User: The target is a DUF2288 domain-containing protein from Cyanophyceae.

Target sequence: MSNVRADLAEMVDVALWEWLSPHAARARVILVGANLDLVDVGVALTEDNTQLVQSWIEDGWLRHPTAEELTAWNANKEKEFTSLVVPPFVLVKIDPSSV

Starting antibody Fv, with heavy (HC) and light (LC) chains each numbered sequentially: VH: EVQLVESGGGLVQPGGSLRLSCAASGFTFSKNHMNWVRQAPGKGLEWVSWISLYGGIIYYADSVKGRFTISRDNAKNSLSLQMNSLRDEDTAVYYCARGRIISILGWIDVWGQGTTVTVSS VL: DIQMTQSPSSVSASVGDRVTITCRASQGIFLLLAWYQQKPGKAPKFLIYAASNLGSGVPSRFSGSGSGTDFTLTISSLQPEDFATYYCLQFSDFPWTFGGGTKVEIK

A model of the two together, with the target as the first chain:
């Protein structure tokens, strides 16, 4: 339980779209809004905090990629994302290069 | 030298329990995810379980869920597999295996020599 | 679950032959595939990660290729010590799954 956050923090990494696209094809990629911490979302998912996760979805902070995003990223497969795997999902933030 | 040494295998009756241990040396155990993989006599490899660095996240093969418990003790550089409600089909060589992480998830790069579990009535 | 279909199940070849082993994933796994060699009575030995990267100390006659769903292990000039069973492993998604194995026999 207390180890979940520590484990997830060590699993945050950079992933290329090419690595993520199989998960996106299975609707397993979740975009995390700029104001949410990947690890906070990971903990909520791992601990099955459905109420908190649902509130984030309703507020627009968690979503799947749009068709337009998938098309663009499939055309630029080296685009980088900060990622956190929480099987069966992959949580990602769009890395705006330096922020 | 990187080394994984399994122990605790043996003969057990169906419905019985057994605890496997794996002693790790030659690398920083607490910085590596760990696995159990098994191989039934004359058969292929079957992944059994995976455990995160601090044990907060664990996955099992469907065939062992609810019966097997993976755990680790980073202070003792040891990995364990508690096997309960054993069945004939659990008869196998059990390998302790180190997971390497590149990008999202790791692969298995180091294997122990295995310990044999035989479940027979 | 991702099923790994490995073929052929066995192959007989002479020393010096080129041997090709394939694995096909039931879903796309990008490059998240590893290859292992296992000799009778021994633990598996790591050969290749991320489809094509040779492990330390692996002879250069071994090579891997592929991405997505179709992957190949090639032994360019088979040697007597290459008699073994070869397995692929997908590590894209849990549960991790191995292919069924390919037994390489030396004539």
């Amino acid at each position: 339980m207390s180890n979940v956050r520590a484990d997830l923090a060590e699993m945050v990494d950079v992933a290329l779209w090419e690595w993520l696209s199989p998960h996106a094809a299975r609707a397993r990629v979740i975009l995390v809004g700029a104001n949410l911490d990947l690890v906070d979302v990971g903990v909520a998912l791992t601990e099955d905090n459905t109420q908190l996760v649902q509130s984030w979805i309703e507020d627009g902070w968690l979503r799947h990629p749009t068709a337009e995003e998938l098309t663009a990223w499939n055309a630029n497969k080296e685009k980088e994302f900060t990622s956190l795997v929480v099987p069966p999902f992959v949580l990602v933030k769009i890395d705006p290069s330096s922020v | 030298e990187v080394q994984l040494v399994e122990s605790g295998g043996g003969l057990v009756q169906p419905g019985g329990s057994l605890r496997l241990s794996c002693a790790a040396s030659g690398f920083t155990f607490s910085k590596n995810h760990m696995n159990w993989v098994r191989q039934a006599p004359g058969k292929g490899l079957e992944w059994v379980s995976w455990i995160s660095l601090y044990g907060g996240i664990i996955y099992y093969a469907d065939s062992v869920k609810g019966r097997f418990t993976i755990s680790r003790d980073n202070a003792k550089n040891s990995l364990s597999l508690q096997m309960n409600s054993l069945r004939d089909e659990d008869t196998a060589v059990y390998y302790c295996a180190r997971g390497r992480i590149i990008s999202i998830l790791g692969w298995i790069d180091v294997w122990g020599q295995g310990t044999t579990v035989t479940v027979s009535s | 679950d991702i099923q790994m279909t490995q073929s052929p199940s066995s192959v007989s070849a002479s020393v010096g032959d080129r041997v090709t082993i394939t694995c096909r994933a039931s879903q796309g796994i990008f490059l998240l595939l590893a290859w292992y060699q296992q000799k009778p009575g021994k633990a598996p030995k790591f050969l290749i990660y991320a489809a094509s990267n040779l492990g330390s100390g692996v002879p250069s006659r071994f090579s891997g290729s592929g991405s997505g769903t179709d992957f190949t292990l090639t032994i360019s000039s088979l040697q007597p010590e290459d008699f073994a069973t070869y397995y692929c492993l997908q590590f894209s998604d849990f549960p991790w799954t191995f292919g069924g194995g390919t037994k390489v026999e030396i004539k």

Reply: All structures and binding changes here are computed predictions, unconfirmed by measurement.

User: Is binding to the target lower or higher after HC S52K?

Reply: Lower, the prediction says. HC S52 sits against target D7 and hydrogen-bonds to it. Lysine could in principle pair with that aspartate, but it may be too long for the space. The variant has no reliable modelled position, so this is an inference. The starting design remains the baseline.

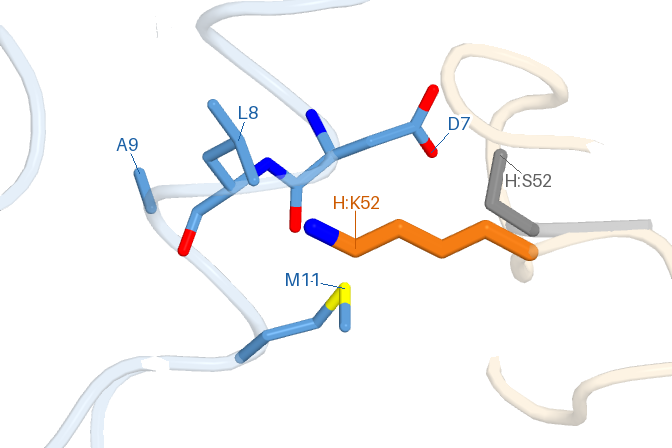
HC S52K overlaid on the baseline pose near target D7 and M11, with the old side chain gray, the new one orange and target residues blue. Throughout, dashed lines are the polar contacts of just the one model drawn; only those that persist from model to model count as bonds in the text.

User: Tell me what HC G55S with LC F30H does to affinity.

Reply: It lowers predicted affinity, so neither is kept. HC G55 grazes target D7, while LC F30 rests on target E18 and W19. The new contacts are uncertain, and either substitution could be responsible.

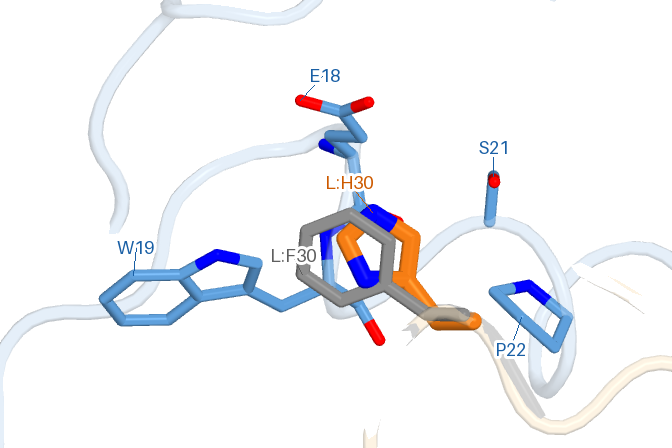
LC F30H overlaid on the baseline pose near target E18, W19 and P22.

User: What is your best estimate: does HC Y54R with LC G28Q strengthen, weaken or preserve binding?

Reply: Weakens, by this estimate, and the baseline stays. HC Y54 packs against target N3, A6 and D7, with backbone hydrogen bonds to N3 and D7. LC G28 only brushes target P22 and R26. Losing the ring's packing may matter, but the variant cannot be placed well enough to tell.

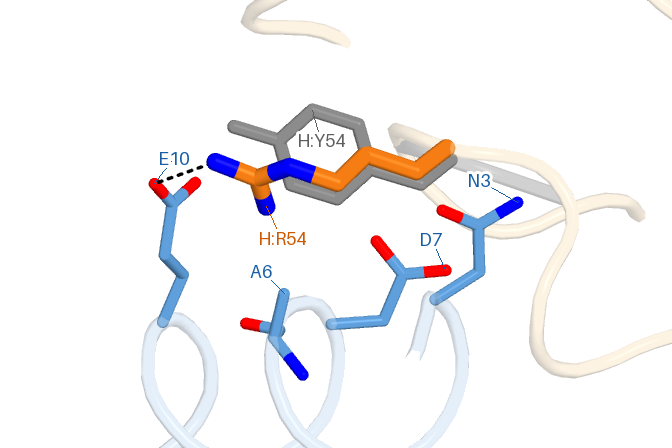
HC Y54R beside target N3, A6, D7 and E10.

User: Is binding lower or higher after LC F30S?

Reply: Higher, as predicted here. The phenylalanine lies on target E18 and W19, whereas serine hydrogen-bonds to the E18 backbone and touches P22. Elsewhere, HC S103 gains contact with target D13 and a hydrogen bond to the V14 backbone, and HC I104 reaches target W19, while HC L105 leaves target V85. A small polar residue may let the loops settle where a ring does not. This becomes the baseline.

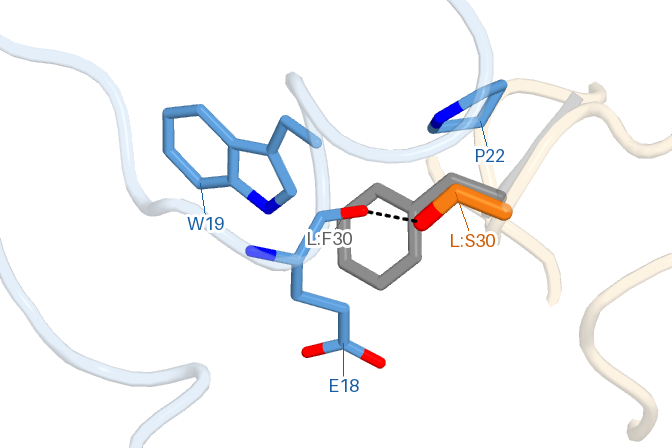
LC F30S beside target E18, W19 and P22.

User: What does HC Y54K do to affinity?

Reply: It lowers predicted affinity sharply and is dropped. No dependable pose shows what replaces the tyrosine's contacts with target N3, A6 and D7. Because this round changes just one residue, it suggests that a long, positive side chain suits the position poorly, despite the acidic target residues nearby.

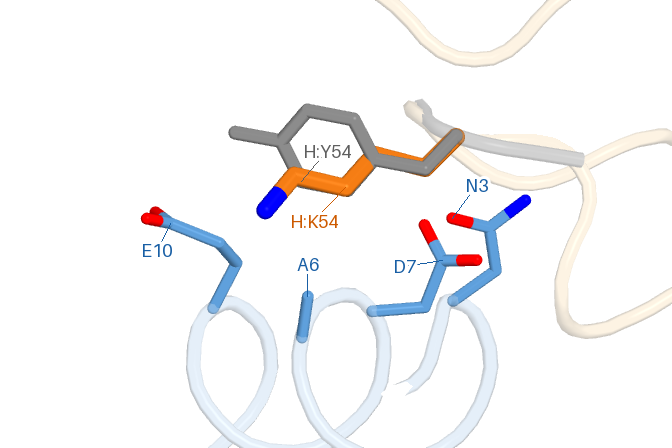
HC Y54K overlaid on the baseline pose near target N3, A6, D7 and E10.

User: Would you expect HC Y54D with HC I57L to strengthen, weaken or preserve binding?

Reply: Weaken it greatly, by this estimate, so the baseline holds. Aspartate would put a negative charge beside target D7, and leucine would reshape the side chain that HC I57 lays against target D7 and L8. Both are plausible costs, but the variant's placement is unresolved.

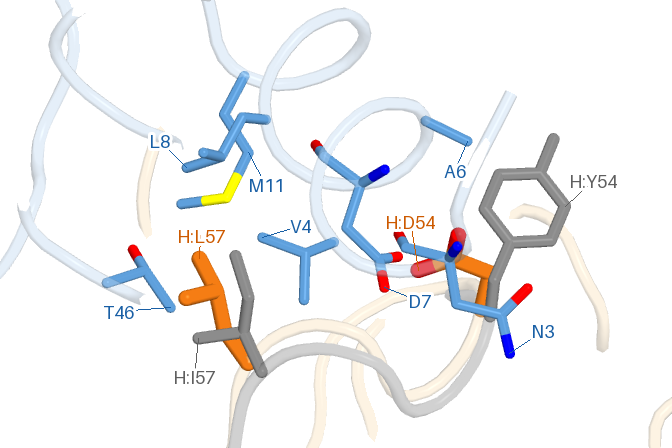
HC Y54D and HC I57L overlaid on the baseline pose near target N3, D7, L8 and T46.

User: Is binding lower or higher after HC Y54F with HC S103G?

Reply: Much lower in the prediction, and both are discarded. Phenylalanine keeps the ring but lacks the hydroxyl. Glycine removes the HC S103 side chain, which touches target D13 and bonds to the V14 backbone, and may also loosen the loop. With no trustworthy pose and two substitutions, the cause stays open.

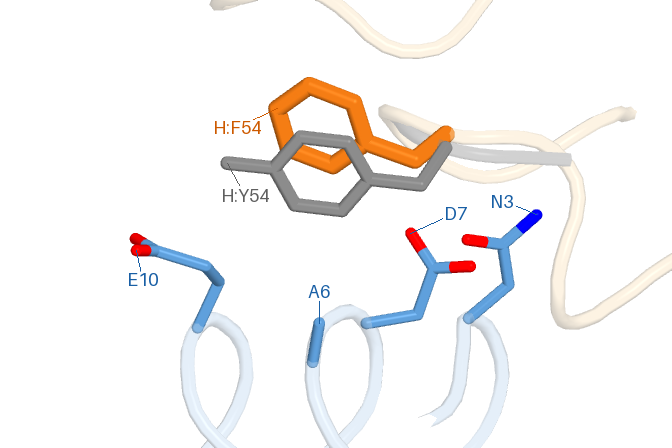
HC Y54F overlaid on the baseline pose near target N3, A6 and D7.

User: Tell me what HC S52K with LC G28W does to affinity.

Reply: It lowers computed affinity greatly, leaving the baseline as it is. Lysine again replaces the serine that bonds to target D7. LC G28 now makes a backbone hydrogen bond to target R26, which a bulky tryptophan might disturb. Its share of the loss is unknown, as is the variant's binding geometry.

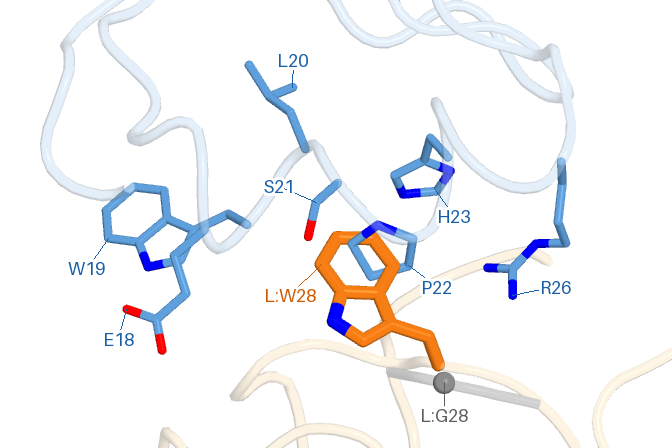
LC G28W overlaid on the baseline pose near target P22, H23 and R26.

User: By your estimate, does HC I102L with HC L105I strengthen, weaken or preserve binding?

Reply: It is predicted to weaken binding severely, so neither carries forward. HC I102 only skims target D13, while HC L105 leans on target W19. Both substitutions preserve size and hydrophobicity, which hints that side-chain shape matters in this loop, though the new contacts cannot be assigned.

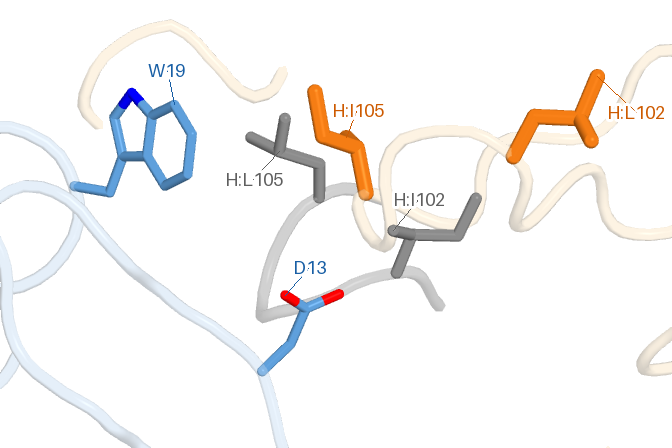
HC I102L and HC L105I overlaid on the baseline pose near target D13 and W19.

User: Is binding lower or higher after HC I102K?

Reply: Predicted binding is higher, and the lysine joins the baseline. Like isoleucine, it makes only glancing contact with target D13, so the contacts do not explain the gain. Longer-range attraction to the aspartate is one possibility.

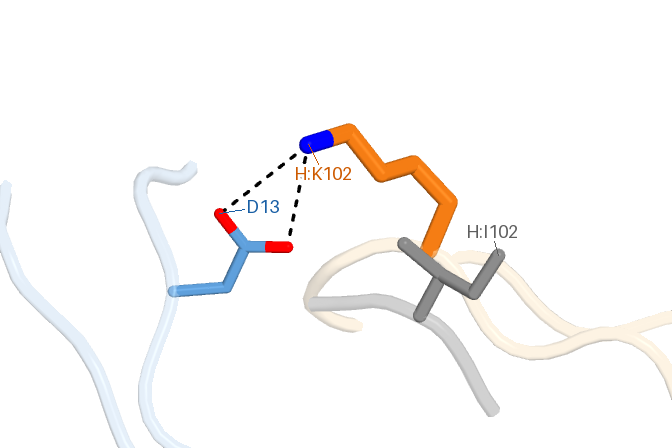
HC I102K beside target D13.

User: What does LC D93Q do to affinity?

Reply: It lowers predicted affinity. LC D93 forms salt bridges with target R26 and R28, while neutral glutamine manages only a hydrogen bond to R26. These arginines appear to favor a negatively charged partner, and the aspartate stays.

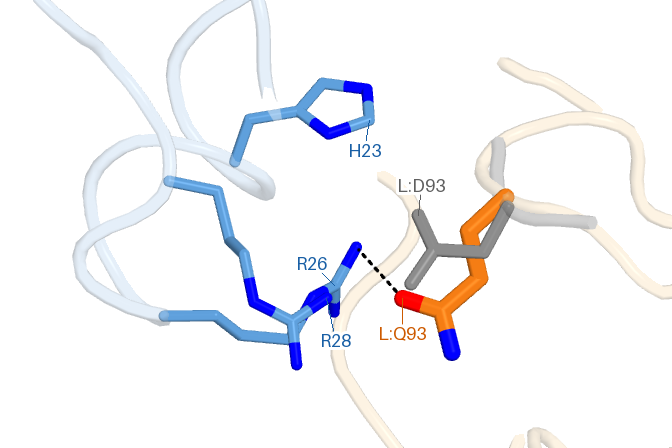
LC D93Q beside target H23, R26 and R28.

User: Could you estimate whether HC L105F with LC S92D strengthens, weakens or preserves binding?

Reply: Strengthens it greatly, by this estimate, and both enter the baseline. LC S92 has a hydrogen bond to target R26 and a backbone one to H23; aspartate instead forms salt bridges with target R26 and R28. HC F105 keeps leucine's contact with target W19, now through an aromatic ring. Charge pairing and ring packing could both help, but neither is tested alone.

Elsewhere, HC I57 gains contact with target T46, LC S30 with target H23, and LC D93 with target P88. Packing of HC Y59 on target P87 and of HC S103 on target D13 is lost, as is the hydrogen bond from LC Q27 to target R26.

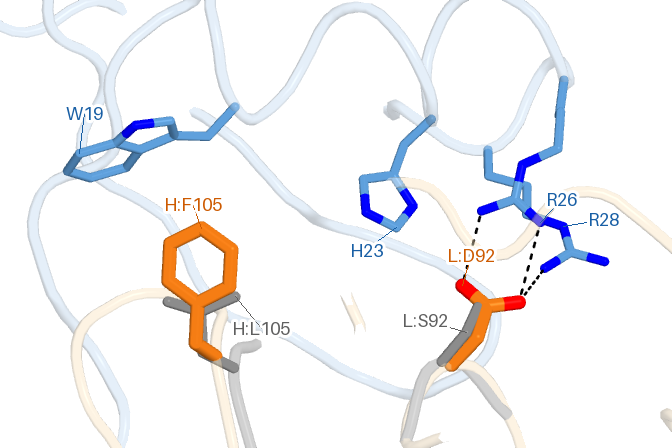
LC S92D and HC L105F near target W19, R26 and R28, with the earlier binder overlaid on the new pose.

User: Is binding lower or higher after HC Y54L with HC S103T?

Reply: Far lower, according to the prediction, so the baseline stands. HC L54 retains the backbone bonds to target N3 and D7 but no longer touches A6. HC T103 keeps a backbone bond to target D13, yet loses serine's bond to the V14 backbone and its packing on W19. HC I57 also leaves target T46. Threonine's extra methyl may fit poorly, though its effect cannot be separated from leucine's.

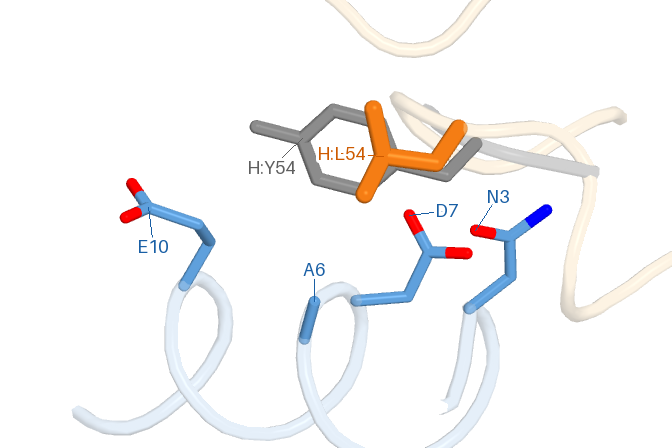
HC Y54L beside target N3, A6 and D7.

User: Tell me what HC Y54N with HC G106N does to affinity.

Reply: It raises predicted affinity, making this the baseline. HC N54 gives up packing on target A6 and D7, but keeps the backbone bonds and adds a hydrogen bond to D7. HC N106 lightly touches target V85, where glycine has no steady contact. HC I104 trades target V85 for V90, while target D7 loses its backbone bond from HC L53 and its packing with HC I57. A neutral hydrogen-bond donor may suit that aspartate, but the gain belongs to the pair.

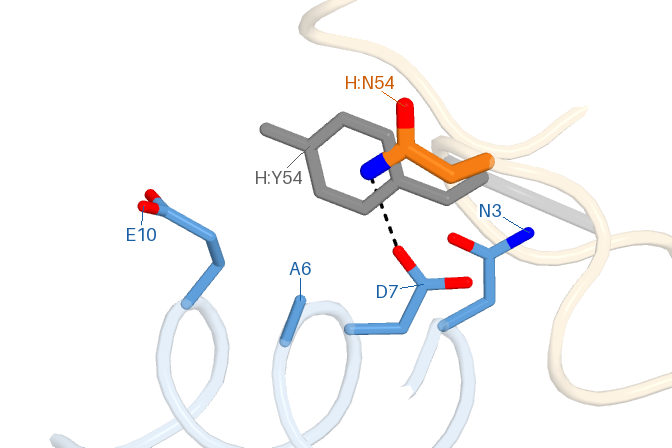
HC Y54N beside target N3, A6 and D7.

User: Would you expect LC L32Y with LC D92Y to strengthen, weaken or preserve binding?

Reply: Weaken it greatly, by this estimate, so neither is kept. LC Y32 adds a hydrogen bond to leucine's existing contact with target H23. LC Y92 also packs there, but forfeits the salt bridge to target R26. HC I57 loses target V4 and T46, and HC I101 loses target M11, although LC D93 regains its bridge to target R28 and HC I104 returns to target V85. The lost charge and added bulk probably outweigh those gains.

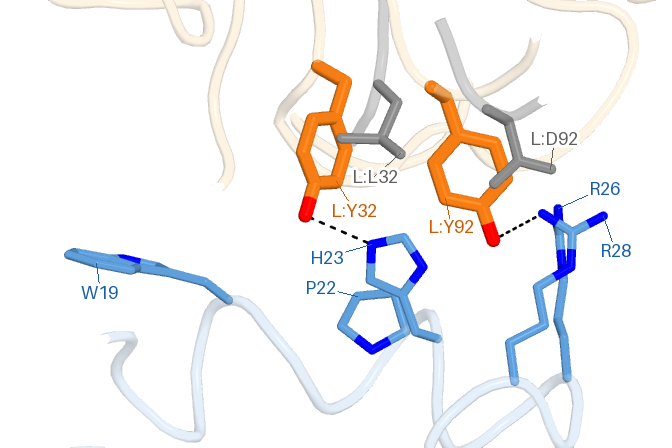
LC L32Y and LC D92Y beside target H23, R26 and R28.

User: Which design is best overall?

Reply: The one carrying HC Y54N, I102K, L105F and G106N with LC F30S and S92D. It is predicted to bind far better than the start.

Its sequence: VH: EVQLVESGGGLVQPGGSLRLSCAASGFTFSKNHMNWVRQAPGKGLEWVSWISLNGGIIYYADSVKGRFTISRDNAKNSLSLQMNSLRDEDTAVYYCARGRIKSIFNWIDVWGQGTTVTVSS VL: DIQMTQSPSSVSASVGDRVTITCRASQGISLLLAWYQQKPGKAPKFLIYAASNLGSGVPSRFSGSGSGTDFTLTISSLQPEDFATYYCLQFDDFPWTFGGGTKVEIK

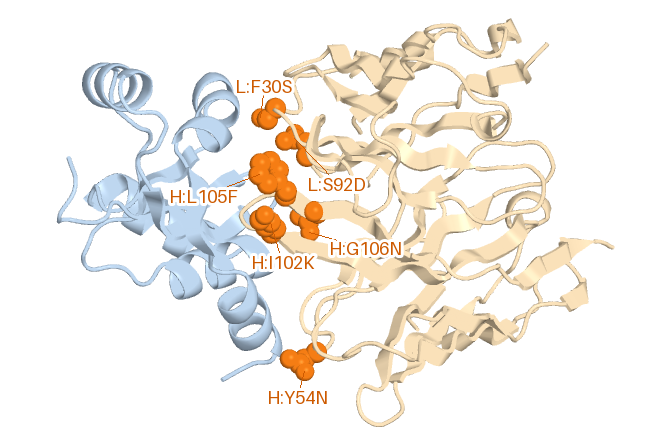
The whole final complex, with the target pale blue, the binder pale orange and side chains that differ from the start as orange spheres.

User: What does this target want from a binder?

Reply: The predictions favor compact, neutral hydrogen-bond donors around target D7: serine at HC 52 and asparagine at HC 54, supported by the backbones of HC G55 and G56. Beside them, HC I57 supplies hydrophobic packing on target V4, L8 and T46, while HC H33 and I101 cover target M11.

Around target W19, they favor hydrophobic HC I104 and aromatic HC F105, with HC S103 bonding to the target V14 backbone and lysine at HC 102 near target D13. On the light chain, a small serine at LC 30 suits target P22 and H23, and aspartates at LC 92 and 93 complement the patch formed by target R26 and R28.

The predictions argue against lysine at HC 52 or 54, rings at LC 30, and removing either of those aspartates. Even conservative substitutions at HC 103 look risky, although that preference, like several others here, rests on paired substitutions.